The surface of the target that the binder covers is mostly nonpolar, drawn from helices, strands and loops, with several aromatic side chains and a few positive charges among them. The target is an SRPBCC family protein; the binder is an 82-residue minibinder. Every structure and outcome here is computed by a structure prediction model, and none has been measured in an assay.

Target sequence: MKYSLRPEPIEFVQTAPKRRAWSADLAASPKQVFAALTDDPDTWKHWFPNFKGGGWLSEAPEGGHGVGARREVRLVKPVVFHETVMAYEEPTRWAYRIDGLTVPMCHALIEEWLIEPRGTGSRVTWTFAADPMPMIAFTLRFMPWAMSSTFRRAMKNLDRRLAPISA

Starting binder sequence: MGYLFVLLFLKLKDDPELRDKFFRAGDDVDEDGKPSEDDKDDFLDYLEDNGESEDFIEFAARLLSNPEVFDEFYDMIKEKLQ

This is the structural model for those sequences.
Amino acid sequence: MKYSLRPEPIEFVQTAPKRRAWSADLAASPKQVFAALTDDPDTWKHWFPNFKGGGWLSEAPEGGHGVGARREVRLVKPVVFHETVMAYEEPTRWAYRIDGLTVPMCHALIEEWLIEPRGTGSRVTWTFAADPMPMIAFTLRFMPWAMSSTFRRAMKNLDRRLAPISA
Amino acid sequence: MGYLFVLLFLKLKDDPELRDKFFRAGDDVDEDGKPSEDDKDDFLDYLEDNGESEDFIEFAARLLSNPEVFDEFYDMIKEKLQ
Repeated sequence: MKYSLRPEPIEFVQTAPKRRAWSADLAASPKQVFAALTDDPDTWKHWFPNFKGGGWLSEAPEGGHGVGARREVRLVKPVVFHETVMAYEEPTRWAYRIDGLTVPMCHALIEEWLIEPRGTGSRVTWTFAADPMPMIAFTLRFMPWAMSSTFRRAMKNLDRRLAPISA
Repeated sequence: MGYLFVLLFLKLKDDPELRDKFFRAGDDVDEDGKPSEDDKDDFLDYLEDNGESEDFIEFAARLLSNPEVFDEFYDMIKEKLQ
């Protein structure tokens, strides 16, 4: 990876200099949402806009893909993220720290997914907690334009993907 | 989405012809702050001719069609790269 990020602890989600979050309501249950988010990273290409692929780089120290597991995420070429799972609390909380990037975005970055029961469905909140470099600090001014439609489309696609299939 | 702004910045930094087309689009905006369709098409065609992904070209098109965001990004690029 061309750029290594400063490794912050999970508390950085609350203490980061810049923090932005987006929420959406899904018909899918918290268990369904959590399973889809934590699945093979390559599956995200089926529902997340501009996601081109991914994979697990290594398992957690205790095995599996909980805290300490590492993954690669490939977006629009040549953008690649290397990430370490930082929180794995099924079905309500999943978070990962970005450790490496092919582009200079942030000095430090943790993303968190919170999933709350909402009736029979879920309220999903996606949070960016960052010490941004100037370009990302710039984009935070335009979050309604830049991210809200991407996040909403991703959540709509995910919910449609998780909908029951008629038997 | 933030990474696409970074990617565009790097491409503008590394390609003087792309940068000149970007500046032309921003220097010749209409009364609403929009680049002309000709300048927009010239910029997007250049990206396509250079083999850029469809997703990146779509991002660029959306940027050029949003005068508020484009104007602020243009000012930042002009400050940093000119």

In the starting design, helix 1 supplies much of the modelled contact. Binder Y3 and L4 meet target V76, F5 and F9 meet M135, and L10 touches V103. From helices 4 and 5, binder D55 pairs with target K52 and E72 with R141, while V69 lies against F142 and W145. This is the first working design, and each new design is compared with the working design of its moment.

The first design combines Y3F and L10Y, both in helix 1. Per the model, the pair probably enhances recognition of the target by a wide margin, and it becomes the working design. Y3 sits against target L75, V76, V79 and M105, and F3 keeps all four. L10 reaches only V103, whereas Y10 also meets P104 and I136 and hydrogen-bonds to the backbone of P104. That added contact likely helps, though the two mutations are not separated.

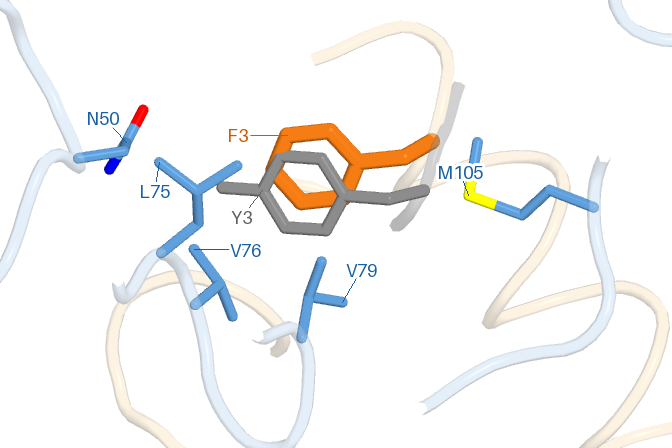
Y3F near target L75, V76, V79 and M105, with the old side chain in gray, the new one in orange and the target's residues in blue. Only one of the repeated predictions is pictured each time, with dashes for its possible hydrogen bonds; the text follows the consensus of the predictions, so the two can differ.

The next design carries F5K, K13N and D55S. If the binder takes on all three, its engagement with the target will likely be severely impaired, so the working design stays. F5 (helix 1) nestles among target T139, F142, W145 and A146; K13, in the same helix, touches M135; D55 (helix 4) forms a salt bridge with K52 and a hydrogen bond to N50. The model finds no reliable placement for the variant. Lysine's charge probably suits that nonpolar setting poorly, and serine cannot replace the charge facing K52, but the shares are unknown.

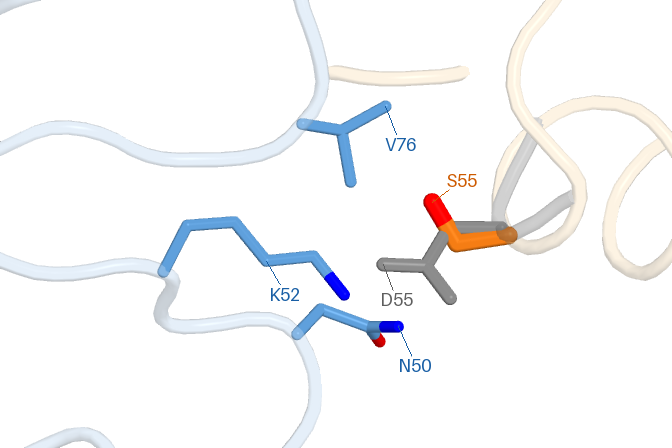
D55S beside target N50, K52 and V76, with the variant laid onto the earlier design's pose.

M1Q with L4W: a worse binder, by prediction, and the working design is kept. M1, in the N-terminal loop, contacts target N50, A146, M147 and T150; Q1 keeps only A146 and T150. In helix 1, L4 and W4 both rest on V76, so the larger ring adds no contact there. Elsewhere, binder L7 loses P78 and D55 loses its hydrogen bond to N50. Glutamine's polarity may suit M147 less well, but the two mutations cannot be told apart.

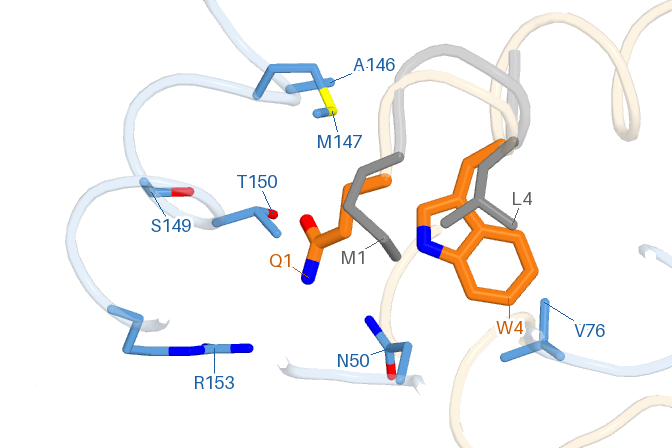
M1Q and L4W near target V76, A146, M147 and T150.

Flag on Y10A, F56V and N66H together: possible affinity loss, predicted to be large, and the design is set aside. Y10 (helix 1) spans target V103, P104 and I136 and bonds to the P104 backbone. F56 (helix 4) and N66 (the loop before helix 5) only graze V76 and W145. The variant's pose is too uncertain to read. Alanine is too small to replace tyrosine's contacts and cannot make its side-chain hydrogen bond, a likely contributor.

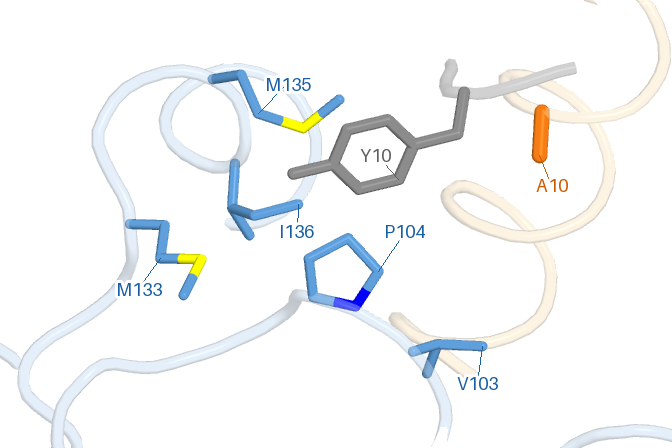
Y10A near target V103, P104 and I136.

G2D, N66D and Y74A come next. Per the model, they probably leave recognition of the target intact, and without a gain they are not carried forward. G2, at the start of helix 1, brushes target M143, A146 and M147; D2 settles against M143. D66 gains a hydrogen bond to W145, while position 74 in helix 5 has no steady contact before or after. Binder M1 loses its contact with N50, and D55 its hydrogen bond there. Gains and losses may simply offset.

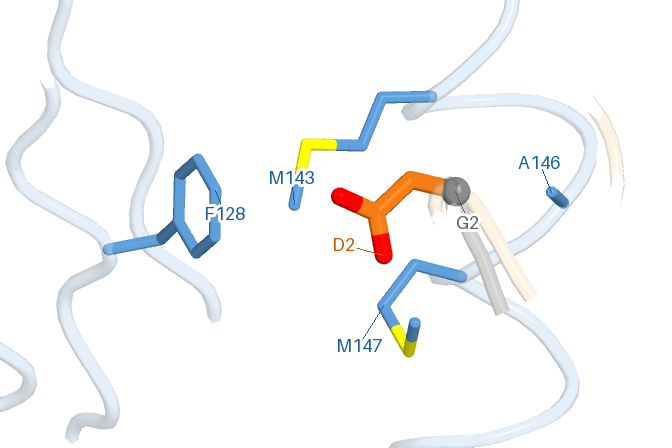
G2D near target M143, A146 and M147.

Another design joins N66D with E72D and M76D. If the binder takes on these three, its engagement with the target will likely be enhanced, and the result is the new working design. D66 both contacts and hydrogen-bonds to target W145. In helix 5, D72 keeps the salt bridge with R141 and the contact with F142 that E72 had. M76 touches F138, R141 and F142; D76 keeps F138 and adds a salt bridge with R141. The extra negative charge near R141 is a plausible reason, though the mutations arrive together.

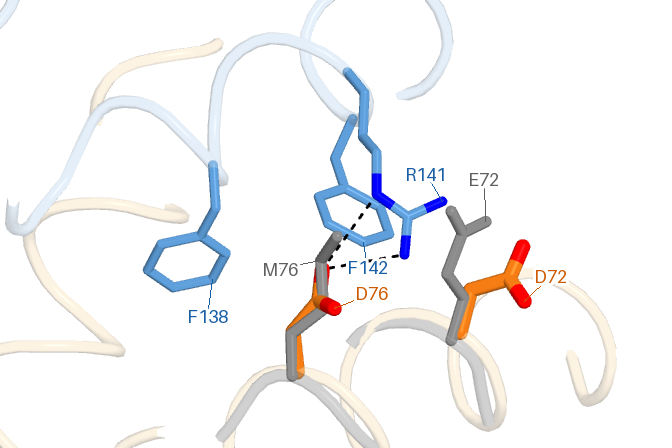
M76D and E72D around target F138, R141 and F142.

V6F with Y10A: a far worse binder, as modelled, and the working design is unchanged. V6 (helix 1) lies against target I136 and T139, and Y10 holds V103, P104 and I136. No dependable pose remains for comparison. The loss of tyrosine's ring and hydrogen bond probably matters, but the bulkier side chain at position 6 could contribute too.

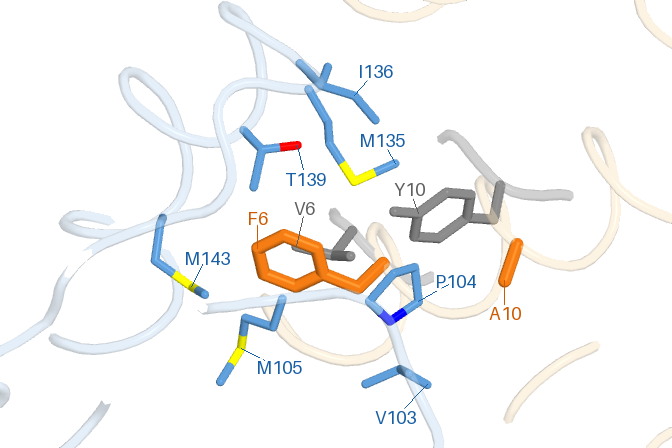
V6F and Y10A near target V103, P104, I136 and T139.

Flag on L4I and F59H: possible affinity loss, a plain one by prediction, so neither is kept. I4 has no steady contact, where L4 meets target V76. In helix 4, F59 rests on W145, but H59 merely grazes N50. Binder M1 also loses N50 and M147, while F3 gives up V76 and gains F81. Histidine is more polar than phenylalanine and probably a poorer partner for W145, yet L4I may share the blame.

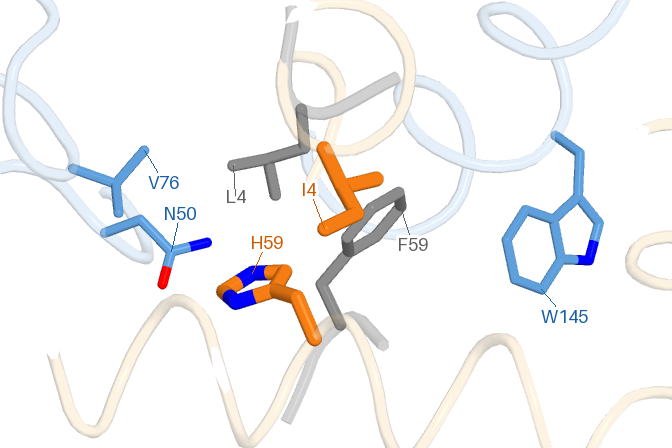
F59H and L4I near target N50, V76 and W145.

D76F is tried alone. Per the model, it probably impairs recognition of the target severely, and D76 stays in the working design. D76 touches target F138 and forms a salt bridge with R141. With phenylalanine, the model no longer commits to a binding pose. The likely reason is the lost negative charge, which an aromatic ring cannot supply to R141.

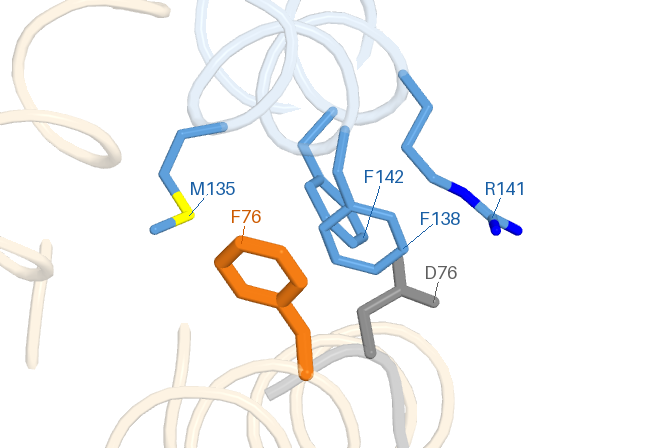
D76F near target F138, R141 and F142.

The following design pairs M1L with R62Y. If the binder takes on both, its engagement with the target will likely be greatly impaired, and the working design stands. M1 contacts target F48, N50 and M147, while L1 makes only slight contact with N50, A146, M147 and T150. R62 (helix 4) lies against W145 and hydrogen-bonds to its backbone; Y62 keeps only the first. These modest changes do not clearly explain so large a drop.

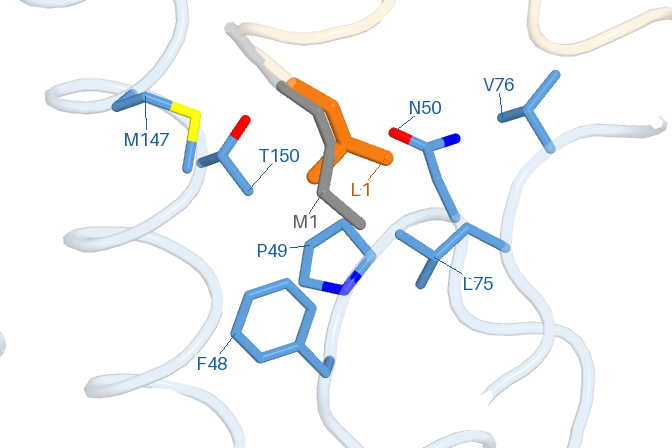
M1L near target F48, N50, M147 and T150.

F5I with D55E: no real change in binding, by prediction, and the working design is retained. I5 keeps T139 but loses F142, W145 and A146. E55 holds the salt bridge with target K52 and contacts N50, giving up the hydrogen bond there and the contact with V76. Binder F59 gains A146, while D66 no longer rests on W145. Position 5 stays nonpolar and position 55 stays negative, which may be why the pair is tolerated.

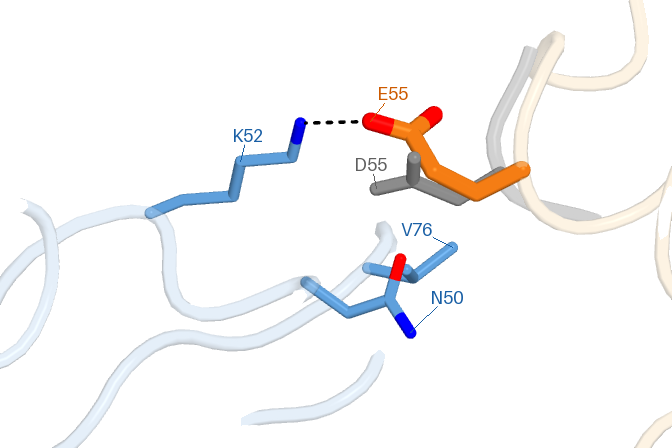
D55E beside target N50, K52 and V76.

Flag on F59Q, a single mutation: possible affinity loss, again plain in the prediction, so F59 remains. F59 sits against target W145, whereas Q59 barely reaches N50. Binder M1 loses N50 and M147, L4 loses V76, and F3 gains F81. Glutamine is polar and lacks an aromatic ring, so it probably cannot replace phenylalanine beside W145.

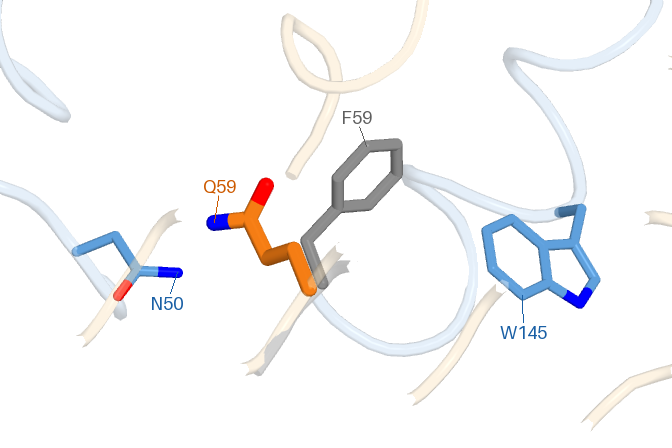
F59Q near target N50 and W145.

L7T and K13E follow, both in helix 1. Per the model, they probably impair recognition of the target by a large margin, and the working design is kept. L7 lies against target P78 and V79, which T7 only skims. K13 rests on M135, where E13 has just a faint contact, and Y10 loses V103. Threonine is smaller and more polar than leucine, a likely part of the loss, but K13E is not separated from it.

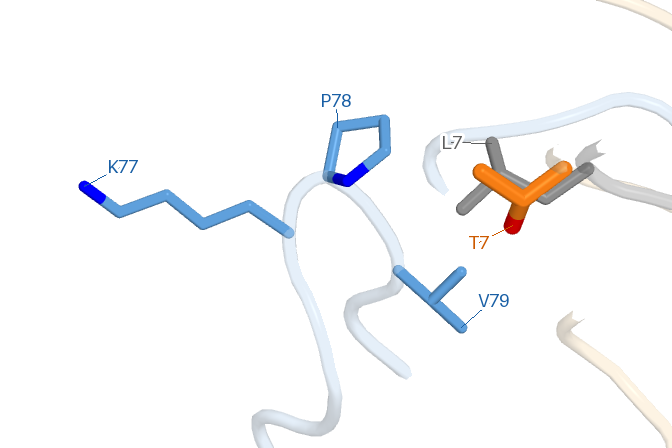
L7T near target P78 and V79.

D66H also stands alone. If the binder takes on this mutation, its engagement with the target will likely be preserved, though not improved, so D66 stays. H66 still sits against target W145 but loses the hydrogen bond. Binder R62 loses its bond to the W145 backbone, and M1 gains L75. Histidine's aromatic ring may keep enough contact to compensate.

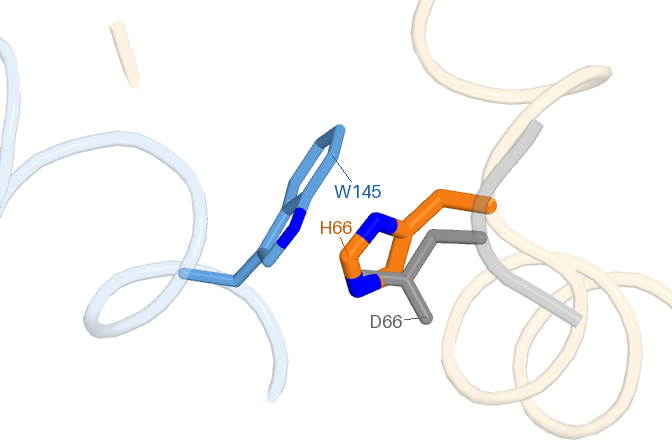
D66H beside target W145.

S53D: a better binder, by prediction, and the new working design. S53, in the loop before helix 4, only brushes target V76. D53 forms a salt bridge with K52, contacts V76 and K77, and hydrogen-bonds to the K77 backbone. The backbone of binder G51 also gains a hydrogen bond to K77. D55 loses V76 and its hydrogen bond to N50 but keeps its salt bridge with K52. A negative charge suits this lysine-bearing patch, the probable source of the gain.

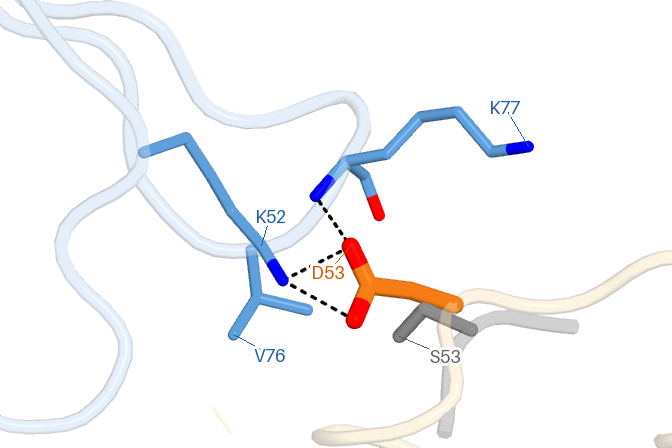
S53D near target K52, V76 and K77.

This last design is the overall best, predicted to be far better than the start. It carries Y3F, L10Y, S53D, N66D, E72D and M76D.

Final binder sequence: MGFLFVLLFYKLKDDPELRDKFFRAGDDVDEDGKPSEDDKDDFLDYLEDNGEDEDFIEFAARLLSDPEVFDDFYDDIKEKLQ

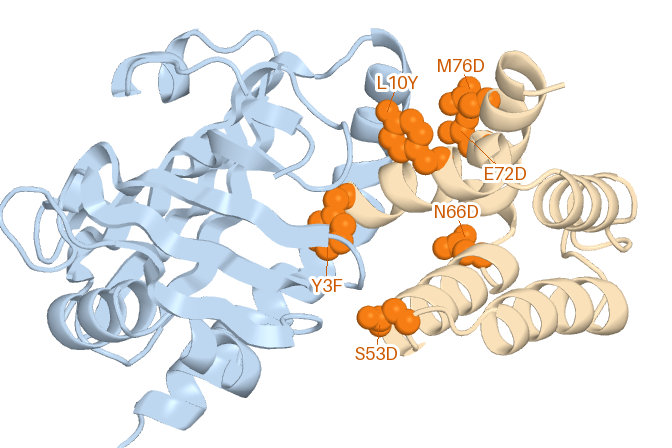
The whole final complex, with the target in pale blue, the binder in pale orange and the side chains that differ from the start as orange spheres.

The predictions favor a binder whose helix 1 presents a nonpolar face to this target. Position 3 accepts phenylalanine against L75, V76, V79 and M105, and position 5 appears to need a nonpolar side chain, since isoleucine is tolerated in company and lysine appears only in a failing combination. Leucine is the safer choice at 4 and 7, and tyrosine at 10, where both designs with alanine fare far worse; companion mutations leave some doubt at each. Phenylalanine at 59 is better supported: glutamine alone weakens the prediction beside W145.

Negative charge belongs opposite the target's basic residues. Aspartate at 53 is favored on its own near K52 and K77, and an acid at 55 also pairs with K52. Aspartate at 76 faces R141 and should not become phenylalanine; aspartate at 72 fits the same pattern, though never tested apart. Position 66 is more forgiving, taking aspartate or histidine. What to avoid is polarity where W145 wants an aromatic partner, and the loss of charge where R141 wants an acid.